The target is a bacterial protein annotated as a predicted transcriptional regulator.

Target sequence: MEKKNVSKGDIAIGQRIRKIREEKSMTQKKLAEKVMVSPSSITRLESGQTMVSVFTIIKIAEVLNTSISFLLSGDEDDLNKSDILEIAKKLDRCTTEQREILLQSFGNILDAFFLS

Starting nanobody, numbered sequentially along the chain: EVQLVESGGGLVQPGGSLRLSCAASGYTFSTYTMGWYRQAPGKGREFVAAIYGPSFTNYADSVKGRFTISRDNSKNTVYLQMNSLRAEDTAVYYCAASSLFLSGNIYWGQGTQVTVSS

Modelled complex:
Amino acid sequence: MEKKNVSKGDIAIGQRIRKIREEKSMTQKKLAEKVMVSPSSITRLESGQTMVSVFTIIKIAEVLNTSISFLLSGDEDDLNKSDILEIAKKLDRCTTEQREILLQSFGNILDAFFLS
Amino acid sequence: EVQLVESGGGLVQPGGSLRLSCAASGYTFSTYTMGWYRQAPGKGREFVAAIYGPSFTNYADSVKGRFTISRDNSKNTVYLQMNSLRAEDTAVYYCAASSLFLSGNIYWGQGTQVTVSS
Repeated sequence: MEKKNVSKGDIAIGQRIRKIREEKSMTQKKLAEKVMVSPSSITRLESGQTMVSVFTIIKIAEVLNTSISFLLSGDEDDLNKSDILEIAKKLDRCTTEQREILLQSFGNILDAFFLS
Repeated sequence: EVQLVESGGGLVQPGGSLRLSCAASGYTFSTYTMGWYRQAPGKGREFVAAIYGPSFTNYADSVKGRFTISRDNSKNTVYLQMNSLRAEDTAVYYCAASSLFLSGNIYWGQGTQVTVSS
């Protein structure tokens, strides 16, 4: 019942996720389990019918060993994993309190971008 | 080492309510996605609910509107409020934890039994 106009951007993001998942021989159910969402969330995401939270997109990129930038843009130059690794290295150097603040701030900014 | 301990399971009549708790230790709780899965006899483990970051949630279609996941970071505890319980909700419920940003396995609790019996 919560259908909305499907955008070209949402379809393209979903198609990239599906392609990479299939290249790794991973089922939608397995991806959903690794990302901790319902299987229907993955199905709707890959068809472009809905967008999931930014936290979910980040975890999908990690599980599929690809970049958030590539998933969002489709630009092959964005396949570089160094962006994710650089963030992880910086978070590892933070205190627990610093890390919590940064993760919450990043999550809020990314959620505003996706508005799901 | 990450440790998850579930509690709050039990026997309840259809239409009843239960509240599950999962106490977590051995990691930075606030940076983890927390969730609940369940496994009925003879079936595979299925997703129930998860909470990401400060307040974003996701639910299986079969439990939307009846179950509510929440977290209390000061107590390192995640909760599952289960209302309007049905016989098909009978299962062992498992707490699960995974890092939001870093590669890692899903950590599982030992499970707590929920039985909805008419």

All structures and changes in binding described here are computational predictions, not laboratory measurements.

Mutant 1 is F56H/N58A, both in the binder's CDR2. F56 lies against target F55, while N58 contacts target V37 and hydrogen-bonds to S38 and S41. The mutant is a poorer predicted binder than the starting design, which remains the reference. It cannot be placed reliably on the target, perhaps partly because alanine cannot supply those side-chain bonds.

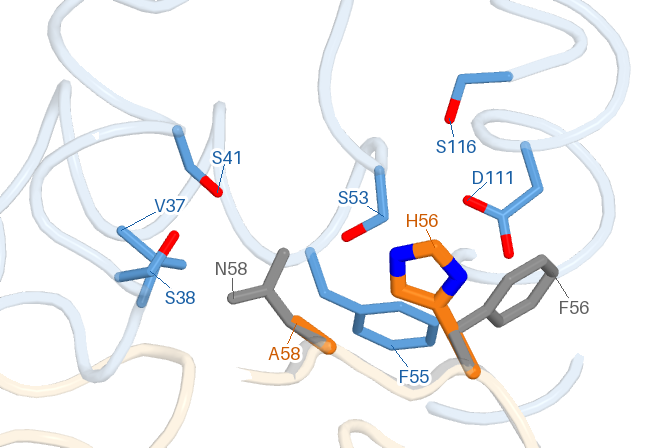
F56H/N58A, overlaid on the reference pose near target S38, S41 and F55, with old side chains gray, new ones orange and target residues blue. Only one of the repeated predictions is pictured each time, with dashes for its possible hydrogen bonds; the discussion ignores those that don't recur across predictions.

Mutant 2 is T33I/N58D. In CDR1, T33 touches target M36, and N58 bonds to the two target serines. This pair gives a better predicted binder and becomes the reference. I33 reaches target K59 as well as M36, and D58 keeps both bonds while adding another to S38. The larger nonpolar side chain and the carboxylate, a good partner for hydroxyls, may both contribute.

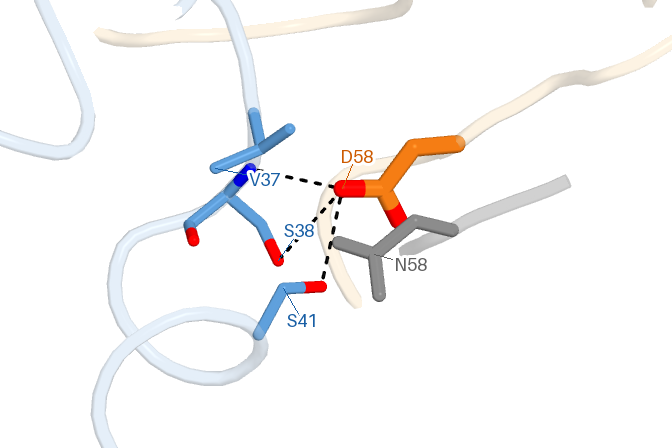
N58D with target V37, S38 and S41.

Mutant 3 is P54D/F56Y/L100M. P54 contacts target Q104, F56 contacts target S53, F55 and G107, and L100 in CDR3 rests on target F55. Predicted binding is essentially unchanged, so the reference stays. D54 finds no stable partner, Y56 retains only S53, and M100 keeps F55. The lost contacts have no evident net cost.

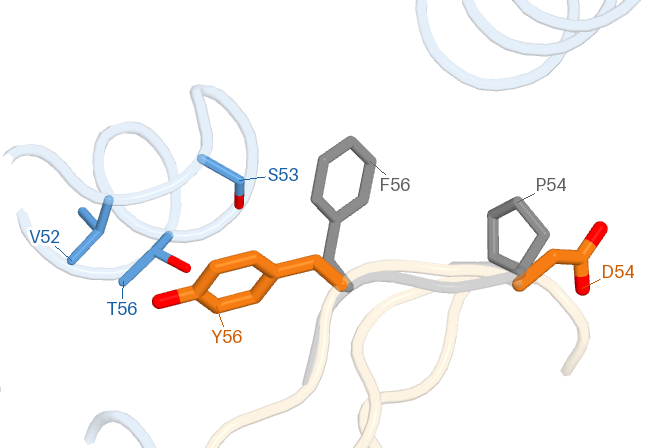
F56Y and P54D near target V52, S53 and T56, with the reference overlaid on the mutant pose.

Mutant 4 is G53P/L100M/L102S. G53 has no persistent contact, L100 lies on target F55, and L102 grazes target K59, E62 and D92. The result is a better predicted binder, and all three are carried forward. P53 brushes target F55 and L103, M100 contacts both, and the S102 backbone bonds to target K59. Proline may stiffen CDR2, while serine may suit the charged surroundings better than leucine, but neither effect is isolated.

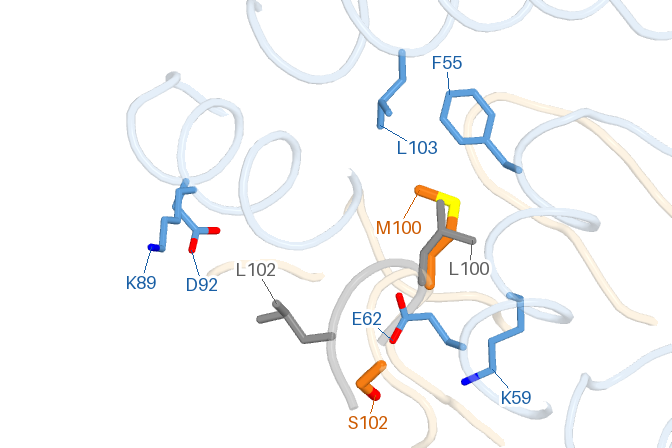
L100M and L102S with target F55, K59, E62, D92 and L103.

Mutant 5 is G35V/F101S. G35 just reaches target M36, whereas F101 sits among target I58, I84, I87, A88 and L91. This is a much poorer predicted binder and is discarded. V35 contacts M36, but S101 touches only target T96. Removing the ring from a hydrophobic patch is a likely cause, although valine may share the blame.

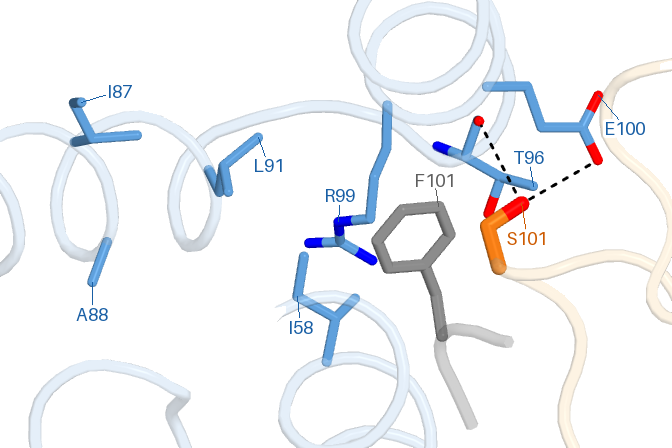
F101S with target I58, I87, A88, L91 and T96.

Mutant 6 is S30D/S99T/S102Y. S30 hydrogen-bonds to target R99, and the backbones of S99 and S102 bond to target K59. It is neither a better nor a poorer predicted binder, and is not kept. D30 forms a salt bridge with R99, T99 preserves its backbone bond, and Y102 exchanges K59 for target L85, A88 and D92. The new interactions may simply replace old ones.

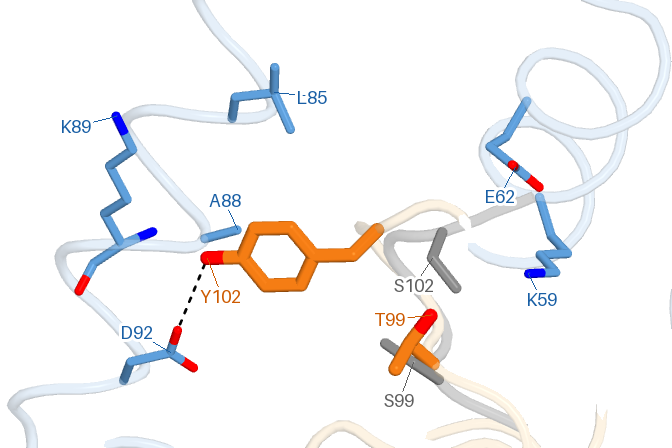
S102Y and S99T with target K59, L85, A88 and D92.

Mutant 7 is I33T/Y52L. I33 contacts target M36 and K59, while Y52 bonds to the backbone of target V35 and lies against V37, F55, T56 and K59. A poorer predicted binder results, leaving the reference in place. T33 keeps only M36 and L52 only V37, suggesting that the smaller side chains underfill this part of the site.

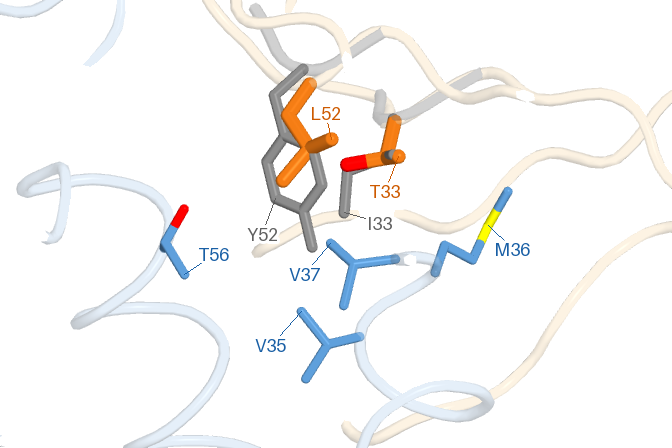
Y52L and I33T near target V35, M36, V37 and T56, with the reference overlaid on the mutant pose.

Mutant 8 is P54D/F56Y. P54 now contacts target F55, L103 and Q104, and F56 contacts target V52 and S53. The mutant is a better predicted binder and replaces the reference. D54 hydrogen-bonds to S53 and touches F55, despite the like charge of target D111 nearby, and Y56 keeps the old ring's partners. Mutant 3 differs only in lacking G53P and L102S, so the neighboring proline may help position the aspartate.

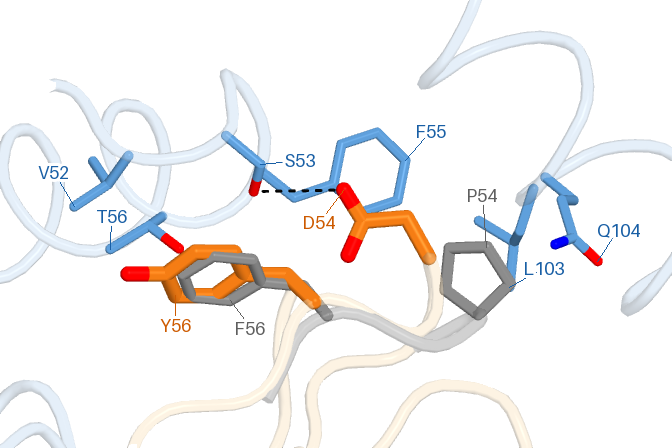
P54D and F56Y with target V52, S53, F55, L103 and Q104.

Mutant 9 is Y27H/Y56P. Y27 in CDR1 has no regular partner, and Y56 covers target V52 and S53. The pair makes a poorer predicted binder and is dropped. The H27 backbone bonds to target T96, while P56 touches only target M1. Proline removes the aromatic face and may also distort CDR2.

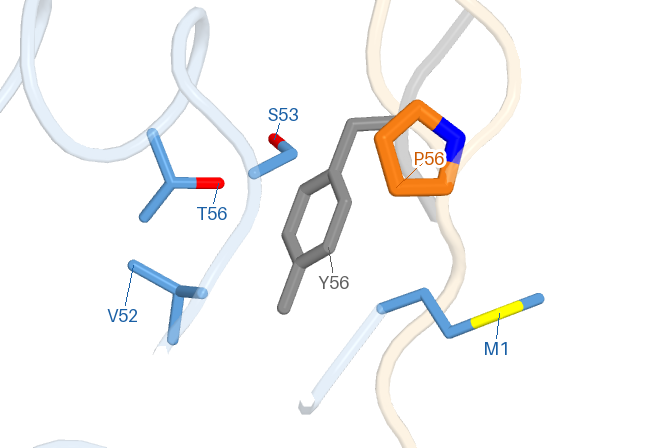
Y56P with target M1, V52, S53 and T56.

Mutant 10 is D58W/Y59F. D58 bonds to target S38 and S41, and Y59 skims S38. As a predicted binder it is comparable to the reference, which is retained. The pose shifts, with W58 contacting target V37, S41, L45 and T50 and bonding to T56, while F59 stays peripheral. Broad packing may compensate for the lost serine bonds.

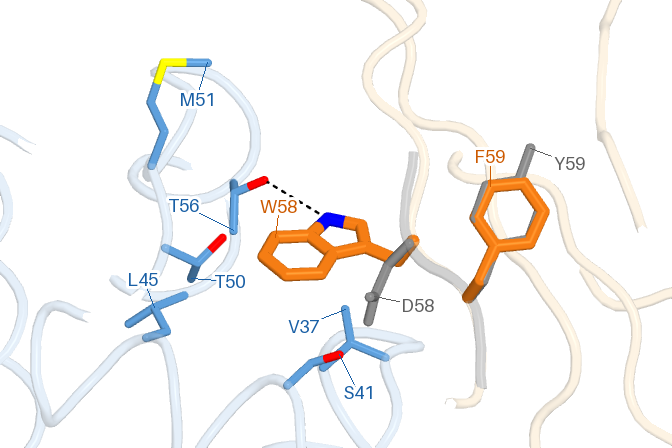
D58W and Y59F near target V37, S41, L45, T50 and T56, with the reference overlaid on the mutant pose.

Mutant 11 is S30K/S55A/M100G. S30 bonds to target R99, S55 lightly touches target Q104, and M100 lies across target F55, I58 and K59. This combination is a poorer predicted binder and is set aside. K30 bonds to target N108 instead, A55 has no lasting contact, and G100 only brushes I58 and K59. Lost methionine packing is a plausible contributor.

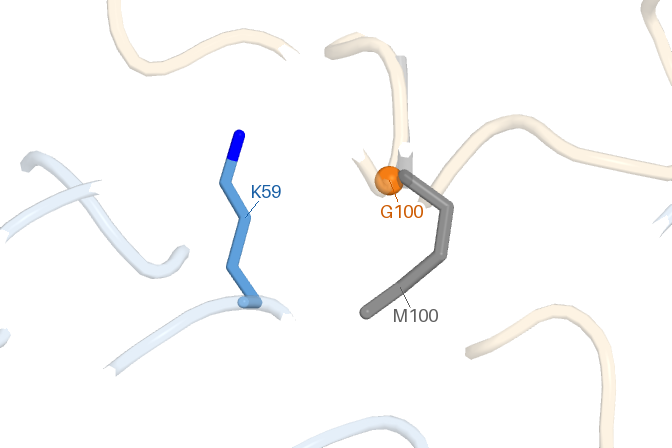
M100G near target K59, with the reference overlaid on the mutant pose.

Mutant 12 is G35P/S55R. G35 and S55 make marginal contact with target M36 and Q104, respectively. The mutant is a poorer predicted binder, so neither substitution is kept. P35 rests against M36 and R55 remains marginal. The contacts do not explain the decline, though proline could disturb the binder's β-strand.

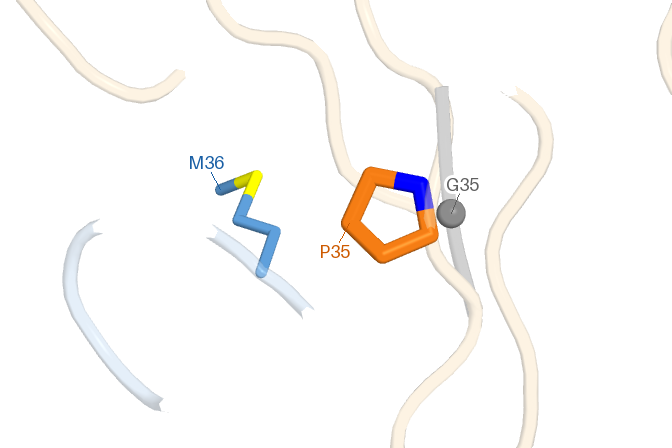
G35P with target M36.

Mutant 13 is Y52F/S103N. Y52 bonds to the target V35 backbone and contacts V37, F55 and T56, while S103 grazes target E62. Predicted binding holds level, and the reference stands. F52 loses the bond but keeps the packing, and the N103 backbone bonds to E62. Together with mutant 7, this suggests that the ring matters more than its hydroxyl.

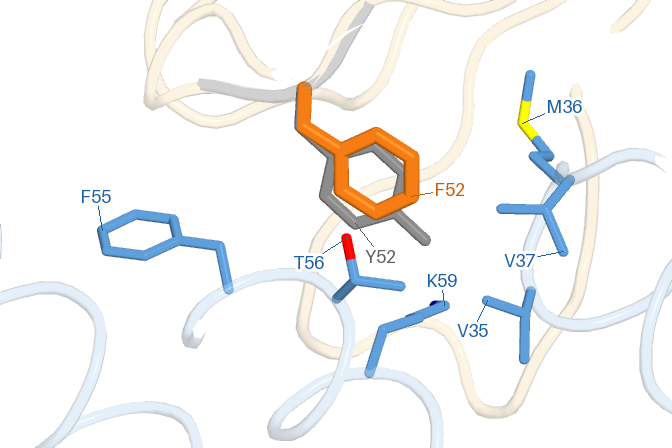
Y52F near target V35, V37, F55 and T56, with the reference overlaid on the mutant pose.

Mutant 14 is G35F/Y59D. G35 sits just within reach of target M36, and Y59 of target S38. The outcome is a far poorer predicted binder, which is rejected. No reliable binding geometry emerges. Every mutant replacing G35 fares worse, hinting that there is little room beside M36, although each carries a second substitution.

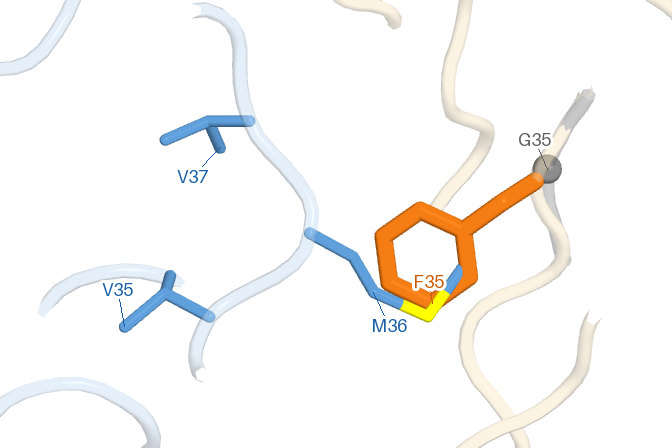
G35F, overlaid on the reference pose near target V35, M36 and V37.

Mutant 15 is Y52R/Y56R/Y59R. Y52 engages target V35, V37, F55 and T56, Y56 covers target V52 and S53, and Y59 skims target S38. Three arginines yield a poorer predicted binder, and the reference is unchanged. R52 bonds to target V35, M36 and T56 but loses V37. R56 switches to target N108 and a salt bridge with D111, and R59 stays peripheral. These gains apparently fail to offset the lost rings and the broken bonds from binder D54 to target S53 and binder D58 to target S38.

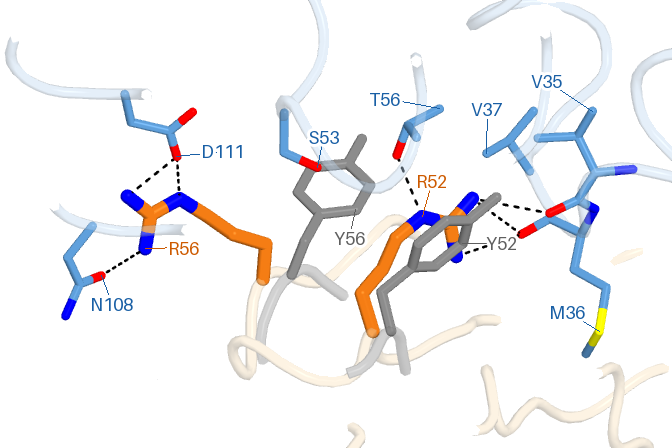
Y52R and Y56R with target V35, M36, T56, N108 and D111.

Mutant 16 is Y27I/I33H/S55Y. Y27 has no stable contact, I33 lies against target M36 and K59, and S55 grazes target Q104. It is a much poorer predicted binder and is not adopted. I27 and Y55 find no steady partner, and H33 contacts target F55 instead, while binder Y52 loses F55. Histidine may therefore displace its aromatic neighbor.

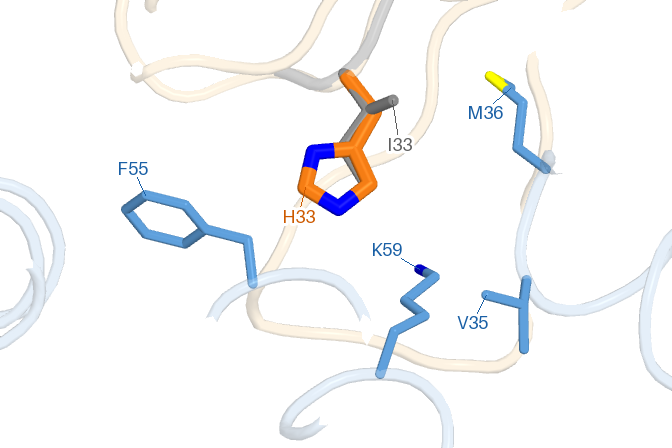
I33H near target M36, F55 and K59, with the reference overlaid on the mutant pose.

The best design is mutant 8, which carries T33I/G53P/P54D/F56Y/N58D/L100M/L102S. It is a far better predicted binder than the starting design, and its interface is modelled with confidence.

Final sequence: EVQLVESGGGLVQPGGSLRLSCAASGYTFSTYIMGWYRQAPGKGREFVAAIYPDSYTDYADSVKGRFTISRDNSKNTVYLQMNSLRAEDTAVYYCAASSMFSSGNIYWGQGTQVTVSS

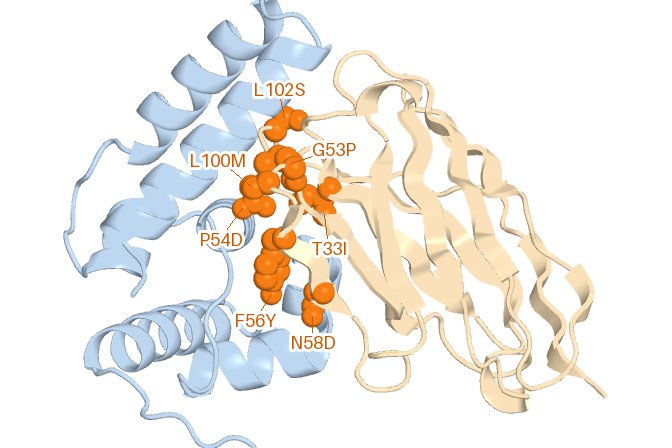
The final complex, with the target pale blue, the binder pale orange and side chains differing from the start as orange spheres.

The predictions favor nonpolar coverage of target M36, V37, F55 and I58, supplied by isoleucine at binder position 33, framework F47, an aromatic ring at 52 and methionine at 100. They also favor phenylalanine at 101 against target I84, A88 and L91, and a ring at 56 over target V52 and S53. Among polar contacts, they favor aspartate at 58 for target S38 and S41, though tryptophan is tolerated in a shifted pose, and aspartate at 54 for target S53 when proline precedes it. Binder D61 pairs with target R44, and S98 and the backbone at 99 bond to target K59.

Because the substitutions come in groups, individual assignments remain inferences. With that caveat, the predictions argue against replacing G35, shrinking 100 or 101, putting histidine at 33, or removing the rings at 52 and 56, even in exchange for new hydrogen bonds or a salt bridge.